The starting design was a nanobody modelled against a PilZ domain-containing protein from Sphingomonadaceae. Its CDR2 loop lay across a largely nonpolar patch, its CDR3 reached two acidic side chains, and CDR1 and the framework each added an aromatic contact. All structures and outcomes here were computed rather than measured, so every effect on binding is a prediction. Residues are numbered sequentially along each chain, not by an antibody scheme.

Target: MIEQTVPYALAAEEDRCAPRFDVHIPSILRPSGEAGFKVIVTNLSVAGFACDVVTGMRAGARCWLTLPGLSGLQAEIVWNNHGAVGGAFSNLINEAVLATIVARYRTGG

Starting nanobody: QVQLQESGGGLVQPGGSLTLSCAASGYTSSIYSMGWFRQAPGKENEGVAAIHLEYGVATYADSVKGRFTISRDNAKDTVYLRMNSLKPEDTAIYYCASKTTDPRYRGRYAYWGQGTQVTVSS

Folding the sequences together gives this model.
């Protein structure tokens, strides 16, 4: 399918941004100062994530994302489209750790 | 294509309950998440609840947490919104929406129902 096949010129251009992986990862999102709640992470890279969520969090909101098998990762919300949010991690995820998680939860590809 | 049809809206007193249904038809194997949005007169459309169809993970707007429950019946391609402890502020047109695996819509709600009215009034 065309949407699961990224042209390899774009894959070679990953130097400009961290590779992103389509996933469906049951996770916990915790806004700073609040209780966490379950979400599904749908896109993940060493630098950031997107998840399906109905939330009032705004861009700039600080949060923590707990992926399976990891301690919480500090992050900041970059966008909210009222059915998903995107966030950026304060620290990059180790590439080997990311590869392990992606191998378990990847939806395409 | 996917078609979404809401039902179960109506007039209810404050403190009452309603259950909305949203039945999906057509190419339903392409959808992976369904949710509810609402729009009151003079207000922006807001997300109410959403559920991931495979994993059953549900999320809720803060204003409805503890009062509303979303659930799914995958055999019927249907999701439900059970609304308890209704308040006048919950008065709105409620729309069902779904997300699809089609990359043209990546992360966005591709299909929308026509809406069902919920009115909470004494």

The first mutant carried p.Pro103Val, at a CDR3 proline with no steady contact with the target. It scored below the starting design, which remained the baseline. The model could not place it confidently. Proline restricts the backbone, so it may have helped shape the loop.

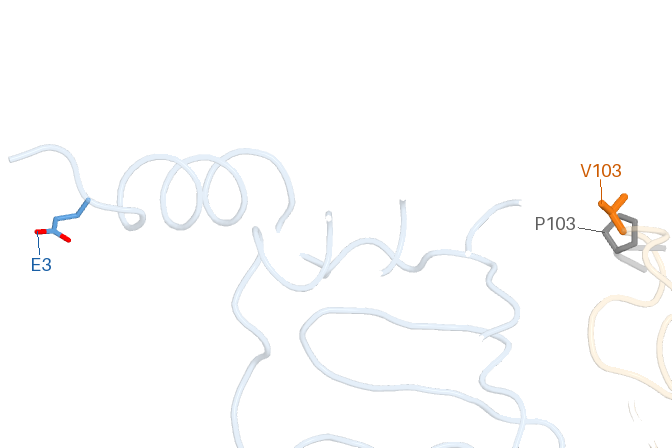
The p.Pro103Val substitution near target Glu3, with the old side chain gray, the new one orange and target residues blue. Throughout, dashed lines are the polar contacts of just the one model drawn; the text follows the consensus of the predictions, so the two can differ.

In CDR2, p.Val57Ile lengthened a side chain that rested on target Lys38, Val39 and Ile40. Predicted binding was stronger, and this mutant became the baseline. Isoleucine kept all three contacts and also reached target Pro26, suggesting that its extra carbon filled spare room on the nonpolar patch.

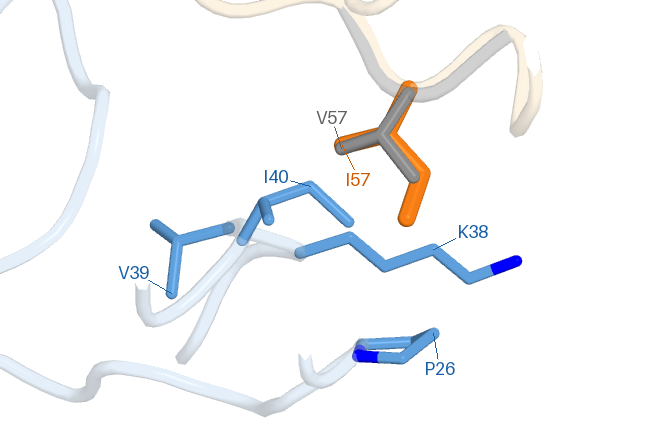
The p.Val57Ile substitution with target Pro26, Lys38, Val39 and Ile40.

Nearby, p.Tyr55Gly removed a CDR2 ring that lay against target Pro26 and Ile40. The mutant was predicted to bind far worse than the baseline and had no reliable pose. Glycine probably left that surface uncovered, and may also have loosened the loop.

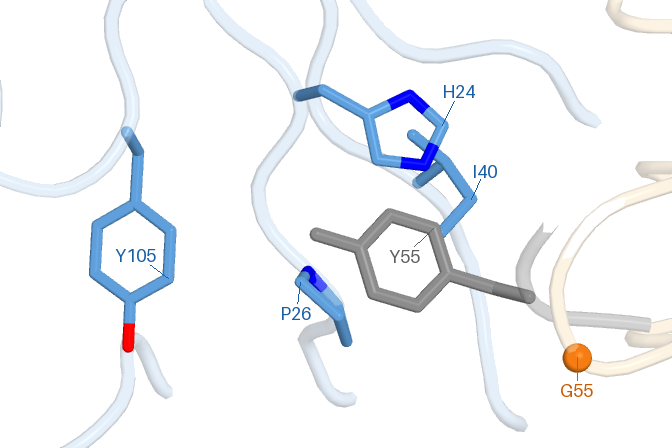
The p.Tyr55Gly substitution with target His24, Pro26, Ile40 and Tyr105.

Lys99 in CDR3 packed against target Asp52, formed a salt bridge with it and hydrogen-bonded to the backbone of target Gly83. Trimming it with p.Lys99Ala was predicted to be severely damaging. No convincing complex emerged, plausibly because a methyl group can supply neither polar interaction.

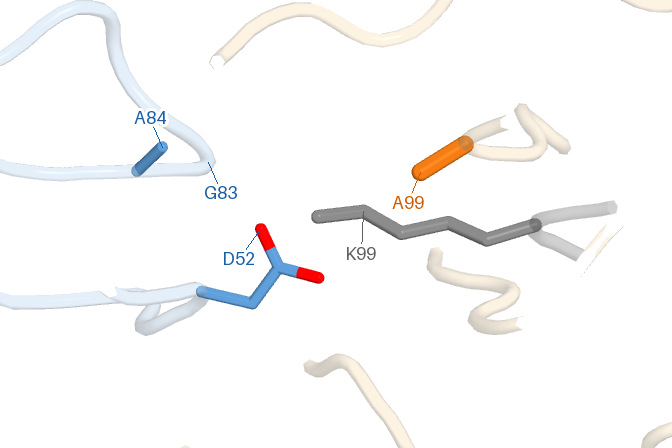
The p.Lys99Ala substitution with target Asp52, Gly83 and Ala84.

The substitution p.Thr59Ser took a methyl group from a CDR2 residue that touched target Val53 and Val54 and hydrogen-bonded to the Val54 backbone. The result was inferior to the baseline by the score. Serine kept the same contacts, so they do not explain the drop.

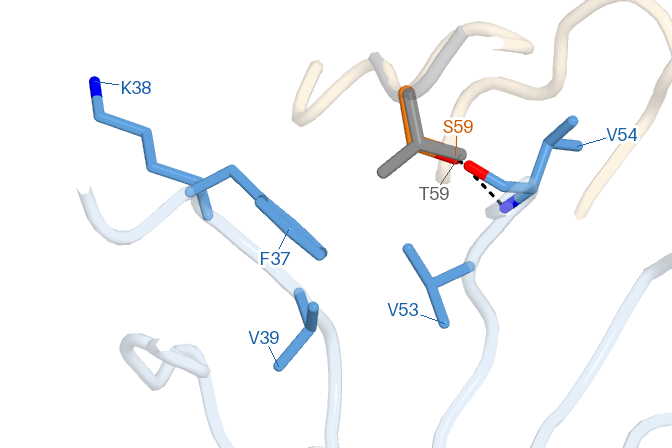
The p.Thr59Ser substitution with target Val39, Val53 and Val54.

With p.Ile57Phe, an aromatic ring replaced the CDR2 isoleucine lying on target Pro26, Lys38, Val39 and Ile40. This mutant scored far below the baseline. Its placement was uncertain, and the ring, although hydrophobic, was probably too bulky for the space.

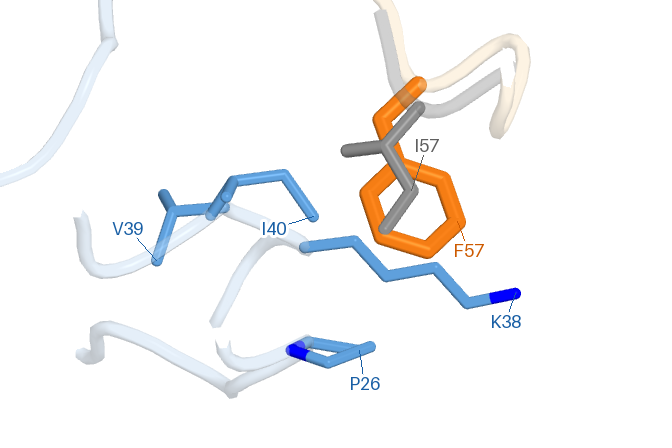
The p.Ile57Phe substitution with target Pro26, Lys38, Val39 and Ile40.

Back in CDR3, p.Lys99Ser put a short hydroxyl side chain in place of the lysine that bonded to target Asp52 and Gly83. Predicted binding was weaker than the baseline's. Serine hydrogen-bonded to Asp52, but the salt bridge was gone and the nanobody shifted.

In the new pose, binder Tyr32 met target Thr42, binder Phe37 met target Gly83, and binder Gly47 made a backbone-to-backbone hydrogen bond with target His82. Meanwhile, binder His52 lost its hydrogen bond to target His24, and binder Ile57 slipped off target Pro26 and Val39. A hydroxyl apparently replaced part of the lysine's role, which alanine could not do.

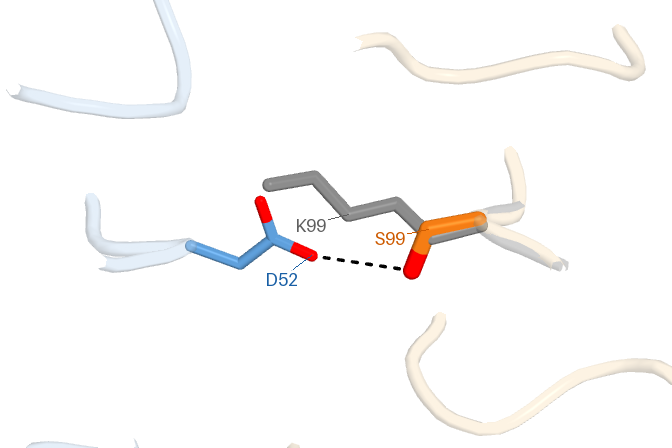
The p.Lys99Ser substitution with target Asp52, the old binder laid onto the new pose.

Next, p.Ile57Tyr offered a hydroxyl-bearing ring to target Pro26 and the Lys38 to Ile40 strand, where the isoleucine sat. It was far inferior to the baseline by the score and gave no trustworthy pose. As with phenylalanine, crowding seemed the likely cause.

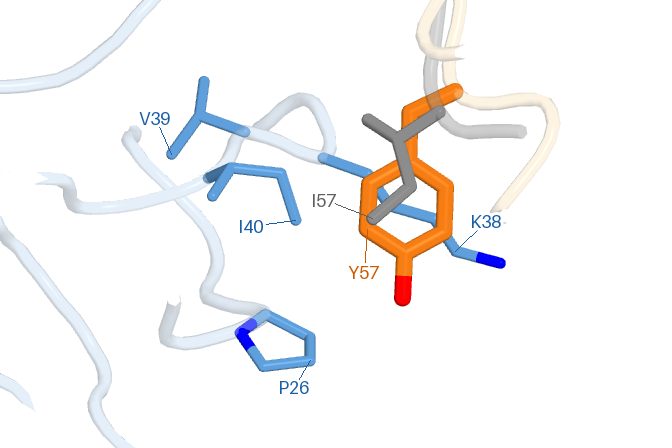
The p.Ile57Tyr substitution with target Pro26, Lys38, Val39 and Ile40.

In CDR1, p.Tyr32Lys exchanged a ring that leaned on target His24 for a flexible, positively charged chain. The change was predicted to be highly damaging. The model found no dependable arrangement, perhaps because lysine lacks a flat face to set against the histidine.

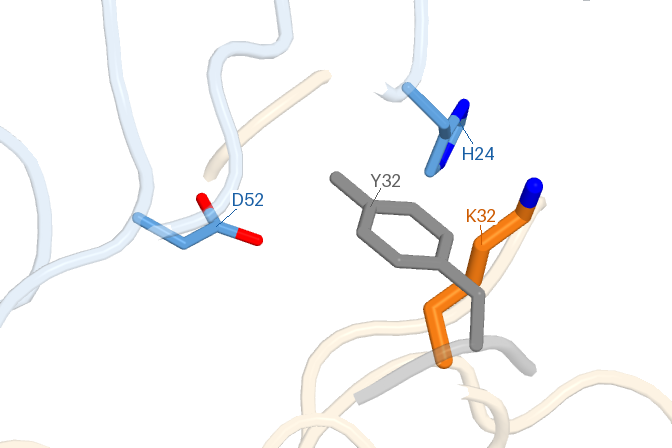
The p.Tyr32Lys substitution with target His24 and Asp52.

The substitution p.Thr59Tyr enlarged the CDR2 residue that sat against target Val53 and bonded to the Val54 backbone. Predicted binding was much weaker, and the pose was unresolved. A tyrosine probably could not fit where threonine approached the target's main chain so closely.

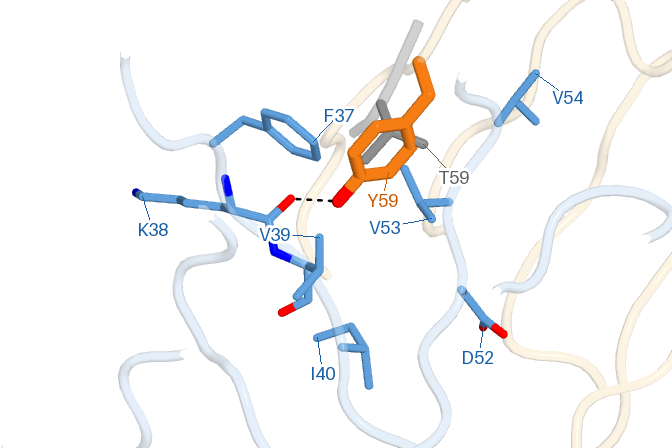
The p.Thr59Tyr substitution with target Val39, Asp52, Val53 and Val54.

With p.Tyr55Asp, a carboxylate replaced the CDR2 ring covering target Pro26 and Ile40. The mutant scored well below the baseline and could not be positioned with confidence. Both glycine and aspartate gave up a broad packing surface, the simplest explanation for their shared outcome.

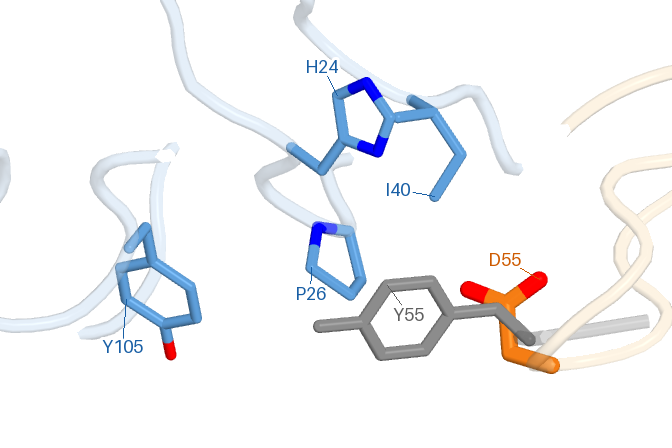
The p.Tyr55Asp substitution with target His24, Pro26, Ile40 and Tyr105, the mutant laid onto the earlier design's pose.

Thr101 in CDR3 made no lasting contact with the target, and p.Thr101Phe gave that position a large nonpolar ring. The mutant was predicted to bind better and became the baseline, keeping Ile57. Phe101 packed against target His24, probably reaching surface that threonine was too short to cover.

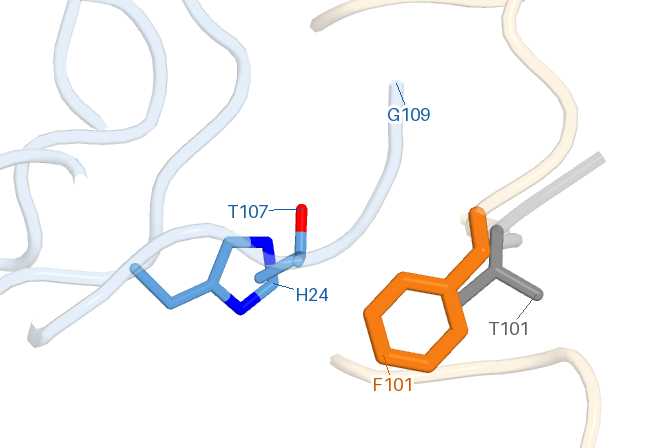
The p.Thr101Phe substitution with target His24, Thr107 and Gly109.

The substitution p.Ile57Trp put the largest side chain where isoleucine met target Pro26, Lys38, Val39 and Ile40. It was predicted to bind much worse than the new baseline, with no credible pose. All three aromatics tried here thus pointed to limited room.

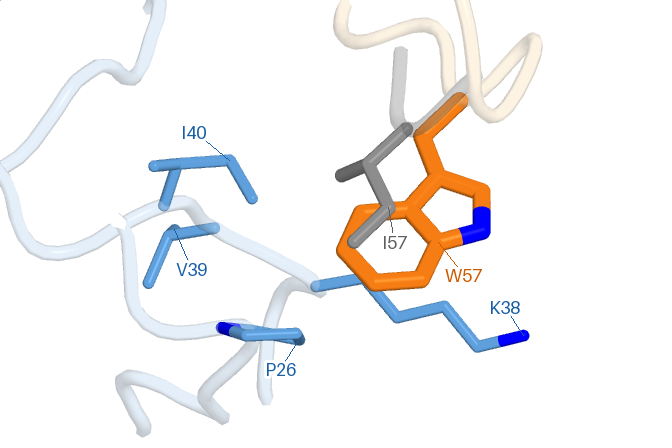
The p.Ile57Trp substitution with target Pro26, Lys38, Val39 and Ile40.

In CDR1, p.Ser33Gly removed a side chain that only grazed target Asp52. It was predicted to be tolerated, scoring about level with the baseline, and was not carried forward. Glycine made no persistent contact, so the serine had probably contributed little.

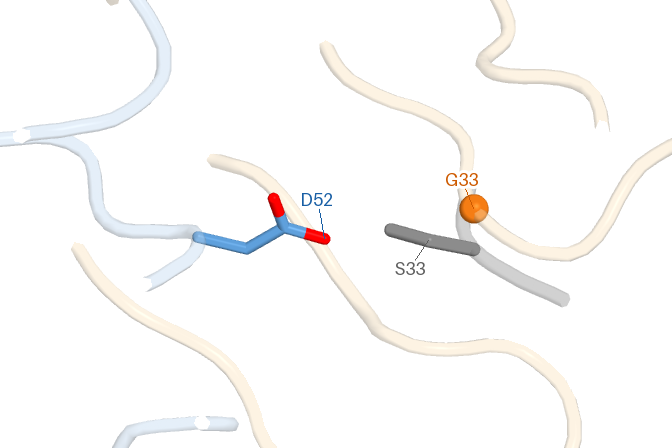
The p.Ser33Gly substitution with target Asp52.

With p.Ile57Thr, the CDR2 residue on target Pro26 and Lys38 to Ile40 stayed branched but became smaller and polar. It scored far below the baseline, and its pose was left in doubt. Threonine is about the size of the original valine, so the site appeared to need nonpolar character as well as a compact shape.

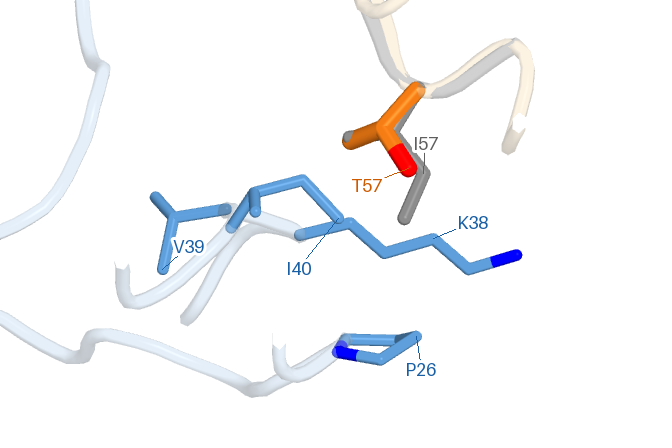
The p.Ile57Thr substitution with target Pro26, Lys38, Val39 and Ile40, the mutant laid onto the earlier design's pose.

Gly107 in CDR3 just brushed target Asn81 and Ala84, and p.Gly107Tyr added a ring there. Predicted binding was far stronger, and the mutant became the baseline. Tyr107 packed against target Val6, Asn43, Ala50 and Trp79, hydrogen-bonded to Asn43 and used its own backbone to bond to Asn81.

Elsewhere, binder Tyr32 gained a hydrogen bond to target Asp52, while binder Asn45 and Arg108 met target Ile2 and Gln4, respectively. The tyrosine likely filled a vacant hollow that suited both a ring and a polar tip, and may have helped settle the target's N-terminal segment against the nanobody.

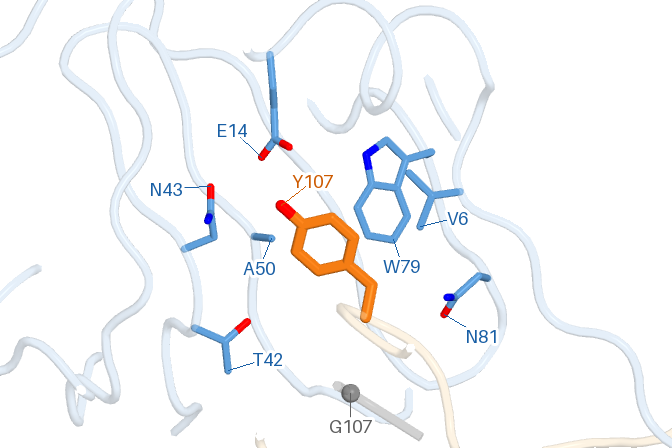
The p.Gly107Tyr substitution with target Val6, Asn43, Ala50, Trp79 and Asn81.

The best design overall combined p.Val57Ile, p.Thr101Phe and p.Gly107Tyr. It scored far above the starting design, and its interface was predicted with confidence.

Final nanobody: QVQLQESGGGLVQPGGSLTLSCAASGYTSSIYSMGWFRQAPGKENEGVAAIHLEYGIATYADSVKGRFTISRDNAKDTVYLRMNSLKPEDTAIYYCASKTFDPRYRYRYAYWGQGTQVTVSS

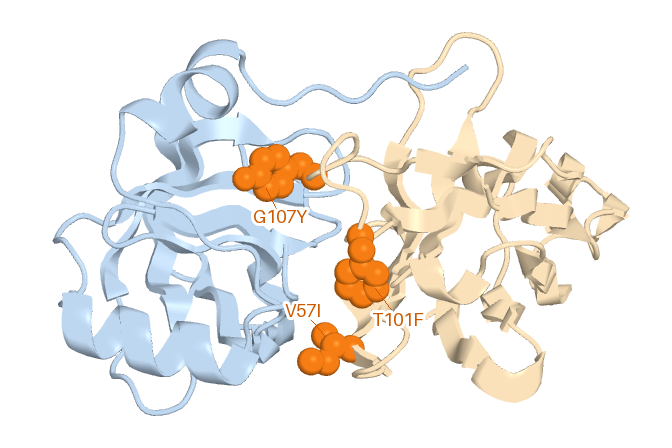
The whole final complex, with the target pale blue, the binder pale orange and side chains that differ from the start as orange spheres.

For this target, the predictions favored closely fitted nonpolar packing in CDR2: a ring at binder position 55 and isoleucine at 57, over target Pro26 and Ile40, with threonine at 59 beside the Val54 backbone. They favored lysine at binder position 99 for target Asp52, and aromatics at binder positions 32 and 101 around target His24. The largest predicted gain came from tyrosine at binder position 107, against target Asn43 and Trp79. Binder Arg106 also paired with target Asp22, though it was never varied.

The predictions disfavored aromatics or threonine at binder position 57, serine or tyrosine at 59, and the replacements tried for binder Tyr32, Tyr55, Lys99 and Pro103. Added rings were predicted to help at two CDR3 positions that had made little or no contact, and to hurt at CDR2 positions already seated against the target.